Engineer: The target is the tyrosine--tRNA ligase SYY-like C-terminal domain-containing protein from Bacteroidota.

Target sequence: MNIEERDLLDIFEGVPQFDIAKSDLEPGIQIIDLLAQKSKVFQSNGEARRMLQSNAVSINKLKVTADKVLKLDDLIKGKYILVQKGKKNYFLLKVV

Starting nanobody, numbered sequentially along the chain: EVQLVESGGGLVQAGGSLRLSCVASGITDDTDIMAWYRQPPGNERDWVATIFLGLPFYADSVKGRFTVSRDNAKNTLYLQMNSLEPEDTATYYCWDLDNKIWGQGTLVTVSS

In silico complex, binder last:
Amino acid sequence: MNIEERDLLDIFEGVPQFDIAKSDLEPGIQIIDLLAQKSKVFQSNGEARRMLQSNAVSINKLKVTADKVLKLDDLIKGKYILVQKGKKNYFLLKVV
Amino acid sequence: EVQLVESGGGLVQAGGSLRLSCVASGITDDTDIMAWYRQPPGNERDWVATIFLGLPFYADSVKGRFTVSRDNAKNTLYLQMNSLEPEDTATYYCWDLDNKIWGQGTLVTVSS
């Protein structure tokens, strides 16, 4: 039964997603770099900083500040980071 | 050993509603990833909805009509399906990412 391969590829099809290189996370990455440079959850560092300063950003359902450094330990199931931007805007970062 | 058992499928007229249940035995995880998929007759299995960290996500084709939820006390994943259309006809499967298991499926048939 090989249907698992296709199903695994589509588990989050309806969620905005960005691929993140594992090598970017291994040394630790500043949250603004992750959200505005390595992904486009935010369009600029300034936008990201303002939202973080207003407590409007969560990582894996925990509110975070601009000094957060993300590492491999922050991955859900070794692969995912769930980003919440504001009240209802969710993005999935998928480590490749 | 983890098992998933779906129920609640049946025949319903277009515009009707059904609530699917997926009972998980031996799982008490609170925020893991579970999903609903469906396989229309003669077609591939398509993603329908996911619960991830307690948050629901939906395929565009069902957004606004279906609601996925989980009752952790009962270890049960639900899919509330409203405004059903003939294109929703499929065998619906529950899936658990952590244990990489599928349920047996429950057939939903929507007549016009």

Analyst: All the structures and binding effects here are computed predictions, not laboratory measurements.

Engineer: The binder's Ile33, in CDR1, rests against the target's Phe12 and Tyr80. In terms of predicted binding, is I33L an improvement or a regression over the starting design?

Analyst: A regression. The mutant has no reliable bound pose. Leucine is as large and as hydrophobic as isoleucine, so where the side chain branches probably matters here.

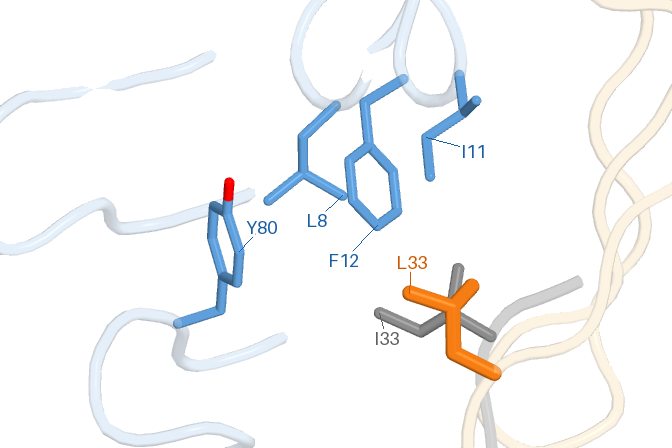
I33L, with the old side chain in gray, the new one in orange, and target residues Leu8, Ile11, Phe12 and Tyr80 in blue. In every panel, a dashed line is a polar contact in that particular model; the text follows the consensus of the predictions, so the two can differ.

Engineer: Phe52, in CDR2, touches the target's Phe12, Ile76, Leu82 and Leu92. Does the F52M mutant still hold onto the target as well?

Analyst: No, it is predicted to hold on less well, and its placement is uncertain. A flexible methionine may fill this hydrophobic patch less fully than a flat, rigid ring.

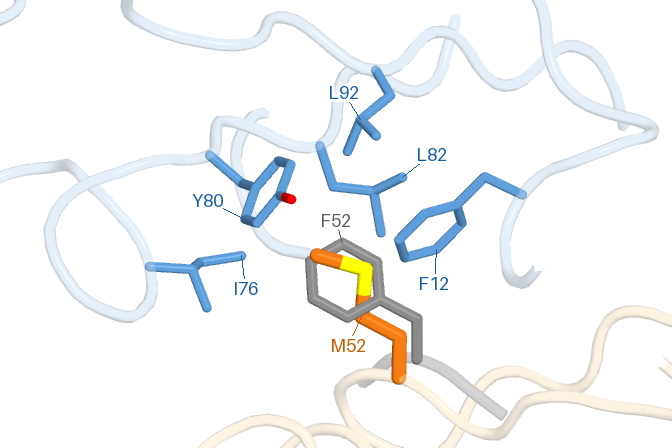
F52M beside target residues Phe12, Ile76, Tyr80, Leu82 and Leu92.

Engineer: Leu55, also in CDR2, lies against the target's Tyr90. What is the expected affinity change for L55R?

Analyst: A large decrease, with no trustworthy pose to inspect. Arginine would bring a positive charge to a nonpolar contact near the target's Lys61, which could repel it.

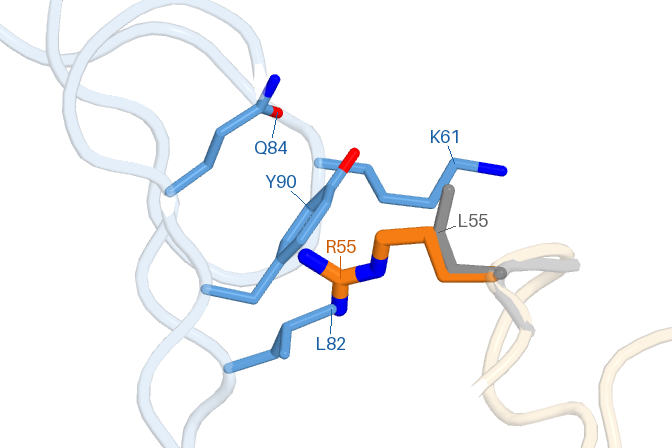
L55R laid onto the earlier design's pose, with target residues Lys61, Leu82, Gln84 and Tyr90.

Engineer: CDR2's Leu53 contacts the target's Asn60, Lys61 and Leu82, and its backbone hydrogen-bonds to Lys61. Imagine a binder differing only by L53R. How would its affinity compare?

Analyst: Its predicted affinity is far lower. The new contacts cannot be placed reliably, but a long, positive side chain seems poorly suited to sitting beside a lysine and a leucine.

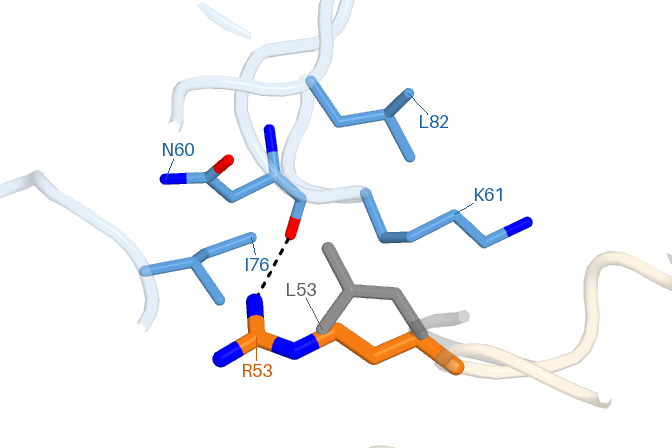
L53R among target residues Asn60, Lys61, Ile76 and Leu82.

Engineer: Asp32, in CDR1, lies against the target's Lys77 and forms a salt bridge with it. Does D32Q reduce affinity?

Analyst: No, it raises the predicted affinity, and this mutant becomes the best design so far. Gln32 only grazes Lys77. The binder's Tyr37 and Thr50 gain packing against target Ile11, and its Phe57 against target Phe12. Meanwhile, binder Trp47 loses its contact with target Gly14 and its hydrogen bond to the Ile11 backbone, and binder Phe52 leaves target Leu92. Giving up the salt bridge may let the binder settle better on the hydrophobic patch.

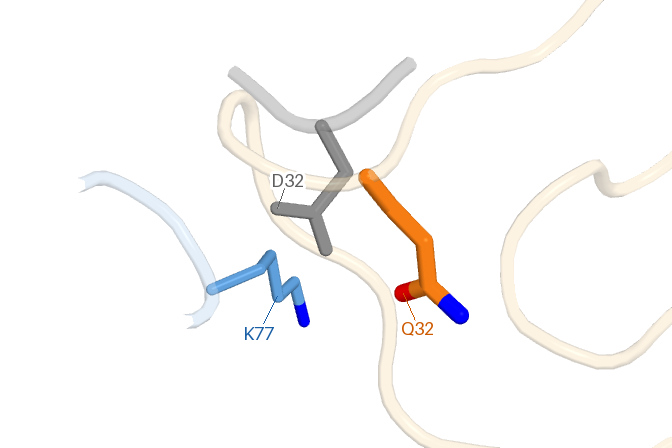
D32Q next to the target's Lys77.

Engineer: With D32Q carried forward, Lys100 in CDR3 forms a salt bridge with the target's Asp7. Does the K100Y mutant lose affinity?

Analyst: Yes, a great deal in the prediction. Tyr100 merely brushes target Ile3, and contacts shift elsewhere, with binder Phe52 leaving target Leu82. The likely cost is the charge pairing, which a neutral ring cannot supply.

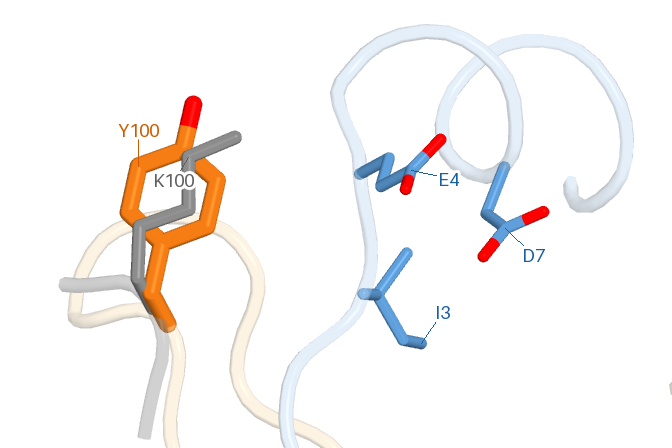
K100Y with target residues Ile3, Glu4 and Asp7.

Engineer: Back at the binder's Leu53, against target Asn60, Lys61 and Leu82, is L53T an improvement or a regression over the best design so far?

Analyst: A large regression in predicted binding, leaving no dependable pose. Threonine is shorter and more polar, so it probably cannot reproduce leucine's packing.

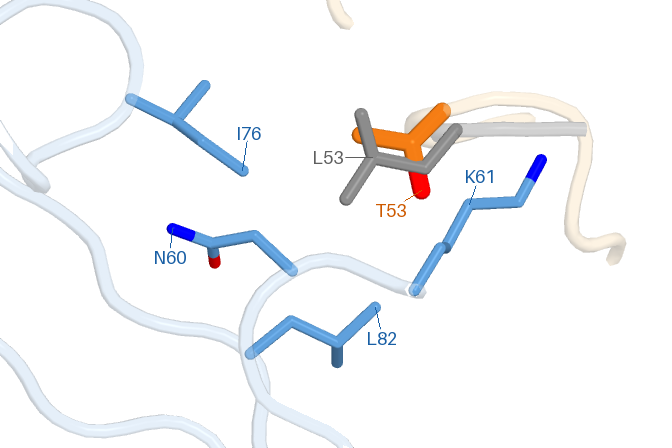
L53T among target residues Asn60, Lys61, Ile76 and Leu82.

Engineer: L53Y puts an aromatic ring where that leucine meets the same three target residues. Does this mutant hold on as well as before?

Analyst: No, it is expected to hold on far less well. Its position on the target is unresolved, but tyrosine may be too bulky for the space leucine occupies.

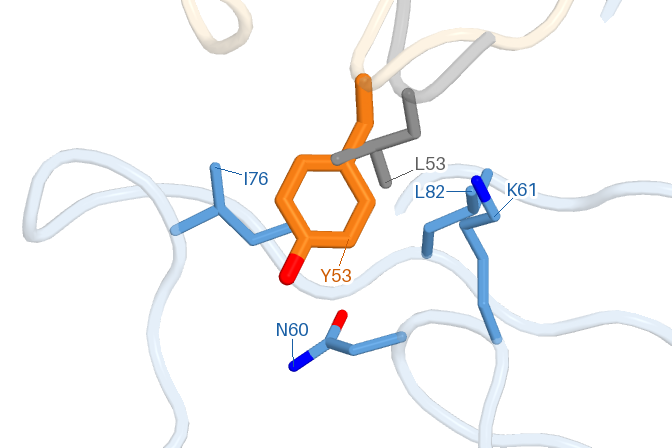
L53Y beside target residues Asn60, Lys61, Ile76 and Leu82.

Engineer: K100N replaces the binder lysine that pairs with target Asp7. What affinity change is expected?

Analyst: A large decrease. Asn100 hardly reaches target Ile3, and the salt bridge is gone. The binder also loses some packing on target Phe12, Glu13 and Leu82. With both a small and a large neutral replacement faring badly, the positive charge appears to matter.

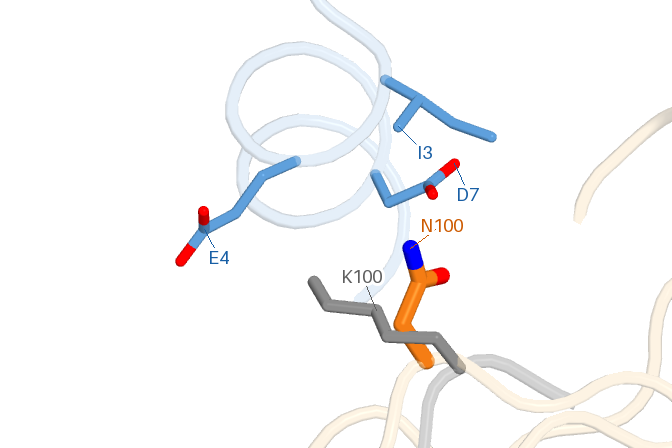
K100N with target residues Ile3, Glu4 and Asp7.

Engineer: Suppose the only change is L53F, at the binder leucine touching target Asn60, Lys61 and Leu82. How would affinity compare with the best design so far?

Analyst: It is computed to be much lower, and no convincing pose emerges. Phenylalanine is nonpolar too, so hydrophobicity alone seems insufficient. Together with arginine, threonine and tyrosine, it suggests that this site needs leucine's size and shape.

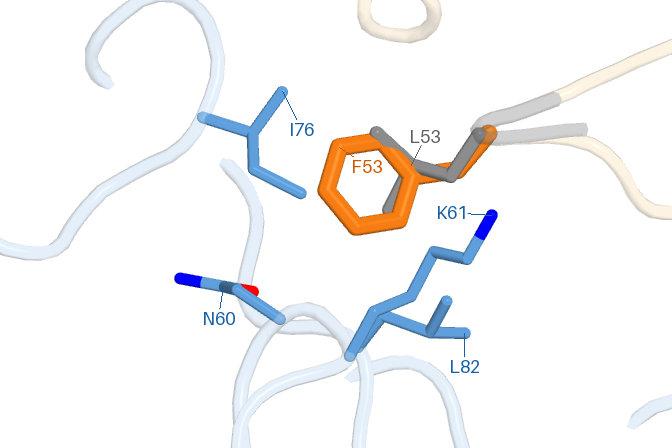
L53F among target residues Asn60, Lys61, Ile76 and Leu82.

Engineer: Thr31, in CDR1, leans on the target's Ile76. Does T31D reduce affinity?

Analyst: Yes, it sharply reduces predicted affinity. Asp31 trades that contact for a salt bridge with target Lys77, and binder Asp29 forms one there too, while binder Phe57 leaves target Phe12. As with Asp32, pairing with this lysine may draw the binder away from more valuable packing.

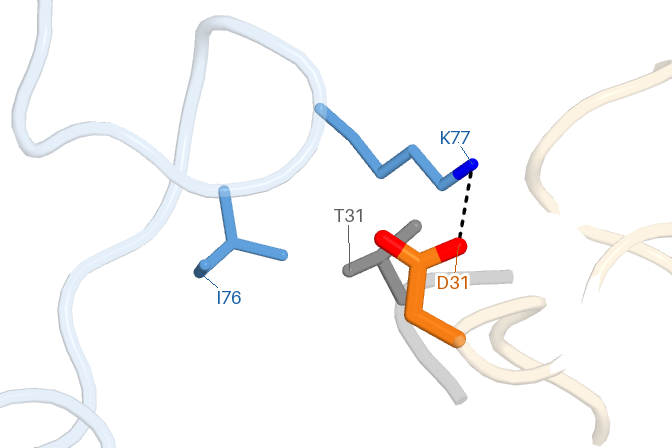
T31D beside target residues Ile76 and Lys77.

Engineer: Trp95, in CDR3, covers the target's Asp7 and Ile11. Does the W95K mutant lose affinity?

Analyst: Yes, the modelled loss is large. Lys95 forms a salt bridge with Asp7, and binder Lys100 gains one with target Glu4, but position 95 no longer touches Ile11 and several CDR2 contacts disappear. Charged groups must shed water to pair up, so the bridges probably cannot repay the loss of tryptophan's broad surface.

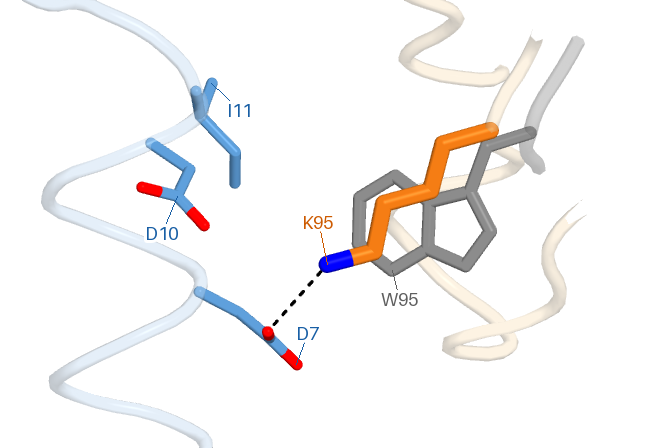
W95K with target residues Asp7, Asp10 and Ile11.

Engineer: CDR2's Thr50 hydrogen-bonds to the backbone of target Ile11 and nestles against Ile11 and Phe12. Is T50D an improvement or a regression for binding?

Analyst: A severe predicted regression, without a credible bound arrangement. Aspartate would probably bury a charge against hydrophobic residues, and it lacks threonine's hydroxyl for the hydrogen bond.

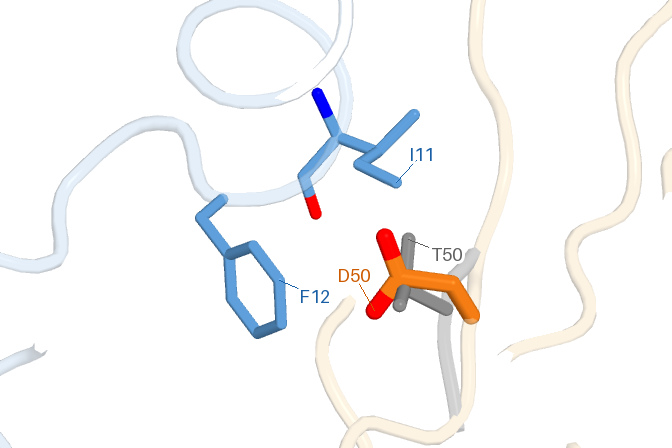
T50D laid onto the earlier design's pose, with target residues Ile11 and Phe12.

Engineer: Phe57, in CDR2, spans the target's Phe12, Val15 and Tyr90. Does the F57L mutant keep as good a hold?

Analyst: No, its predicted hold is much weaker. Leu57 touches target Ile11, Phe12 and Val15 but misses Tyr90. Binder Asp30 gains a salt bridge with target Lys61, while binder Ile33, Tyr37 and Trp47 each lose a contact. The ring's reach may be needed to bridge this patch and keep the binder seated.

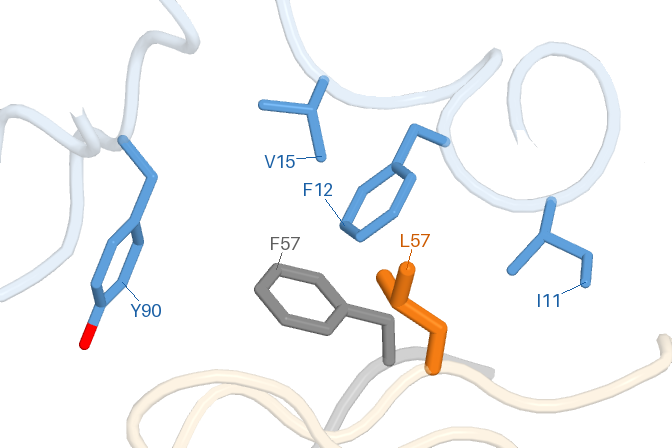
F57L among target residues Ile11, Phe12, Val15 and Tyr90.

Engineer: The binder's Phe52 now sits against target Phe12, Ile76 and Leu82. What is the expected affinity change for F52I?

Analyst: A steep decrease. Of those three, Ile52 keeps only Phe12. Since methionine also falls short, this hollow seems to favor the breadth of an aromatic ring.

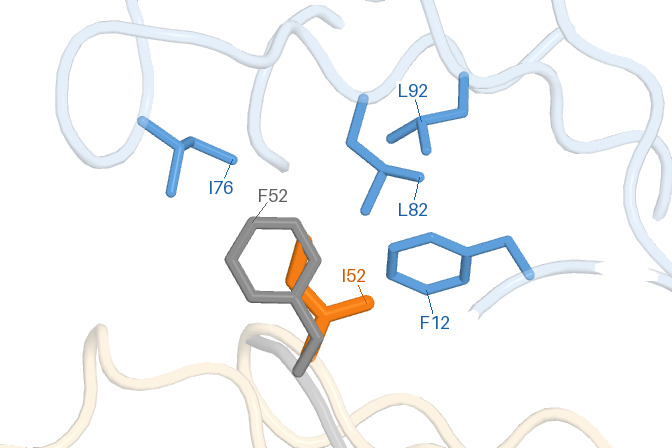
F52I with target residues Phe12, Ile76, Leu82 and Leu92.

Engineer: The binder's Gln32 only skims target Lys77. If a version differs from the best design so far by Q32Y alone, how does its affinity compare?

Analyst: Predicted affinity is roughly unchanged, so Gln32 stays. Tyr32 lies against Lys77, which also gains a hydrogen bond from binder Thr31 and a contact from binder Asp98. Extra contact with this lysine apparently adds little.

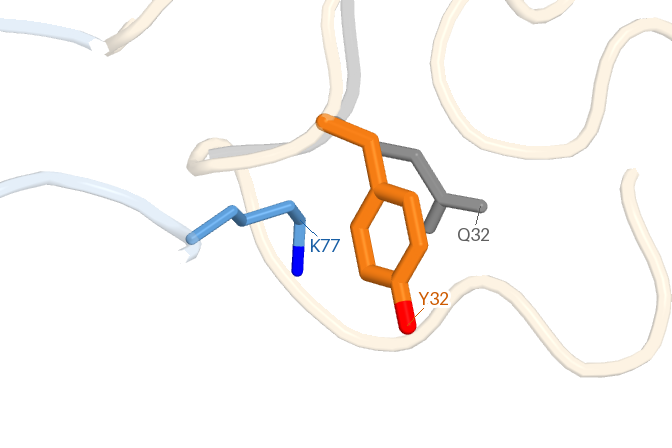
Q32Y next to the target's Lys77.

Engineer: T50F replaces the binder threonine that touches target Ile11 and Phe12 and hydrogen-bonds to the Ile11 backbone. Does this mutation reduce affinity?

Analyst: Yes, predicted affinity drops greatly, and the pose is uncertain. Phenylalanine's side chain cannot make that hydrogen bond and probably crowds the site. Alongside the aspartate result, this points to a need for something small, neutral and able to hydrogen-bond.

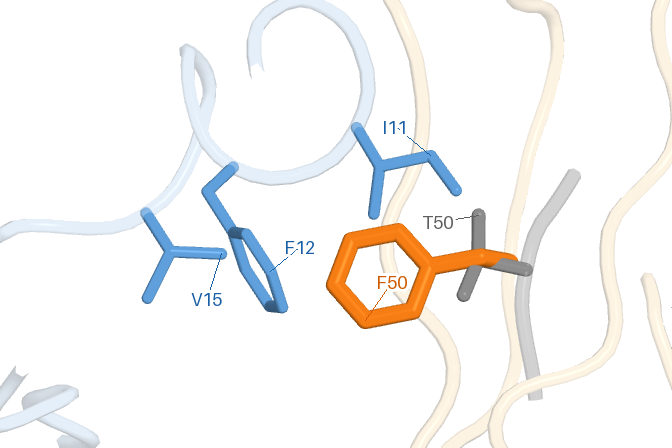
T50F beside target residues Ile11, Phe12 and Val15.

Engineer: Leu97, in CDR3, contacts the target's Asp7 and Ile11. Does the L97F mutant lose affinity?

Analyst: No, it is predicted to gain affinity, and it becomes the best design so far. Phe97 keeps both contacts and adds target Glu4 and Leu8. These four residues lie along one face of a helix, and the larger ring probably helps by covering more of it.

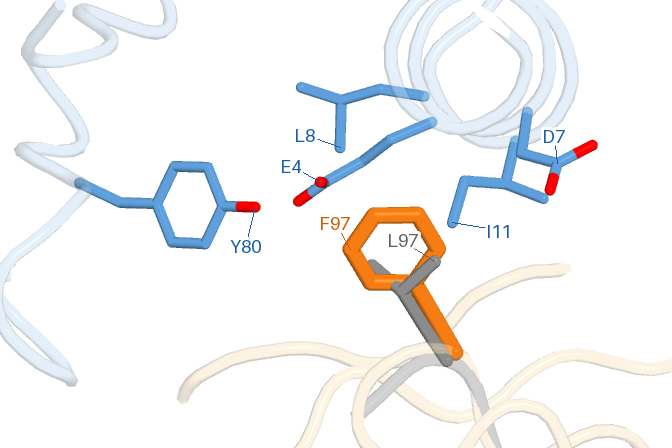
L97F with target residues Glu4, Asp7, Leu8, Ile11 and Tyr80.

Engineer: Which design is best overall?

Analyst: The one carrying D32Q and L97F. It is predicted to bind far better than the starting design, and its interface is modelled with confidence.

Final sequence: EVQLVESGGGLVQAGGSLRLSCVASGITDDTQIMAWYRQPPGNERDWVATIFLGLPFYADSVKGRFTVSRDNAKNTLYLQMNSLEPEDTATYYCWDFDNKIWGQGTLVTVSS

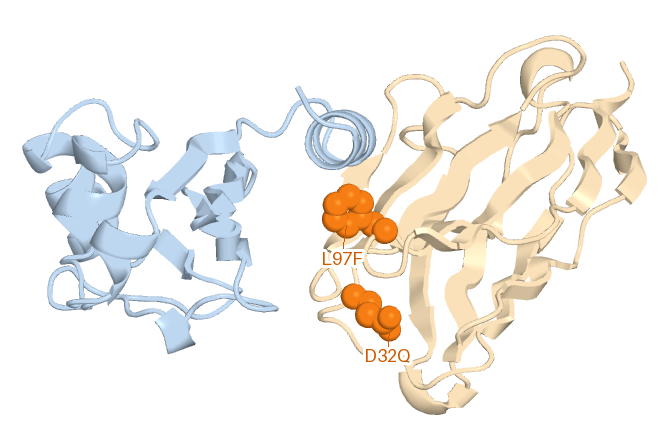
The final complex, with the target in pale blue, the binder in pale orange and the side chains changed by D32Q and L97F as orange spheres.

Engineer: What does this target want from a binder?

Analyst: The predictions favor closely fitted hydrophobic packing around the target's Ile11 and Phe12. The binder's CDR2 carries much of it, with aromatic rings at 52 and 57, leucines at 53 and 55, and a small threonine at 50 that hydrogen-bonds to the target's backbone. Ile33 in CDR1 and the framework's Tyr37 and Trp47 add to that surface. In CDR3, the large aromatics Trp95 and Phe97 cover the target's helix, and lysine is favored at 100, probably because that helix is acidic. Binder position 32 does well with a neutral residue, either glutamine or tyrosine.

The predictions argue against acidic residues at binder positions 31 and 32, even though they pair with target Lys77, and against exchanging packing for charge at 50, 53, 55 or 95. They also disfavor rings at 50 and 53 and non-aromatic replacements at 52 and 57. Even swapping isoleucine for leucine at 33 weakens predicted binding, so a side chain needs to match the shape of its site as well as its chemistry.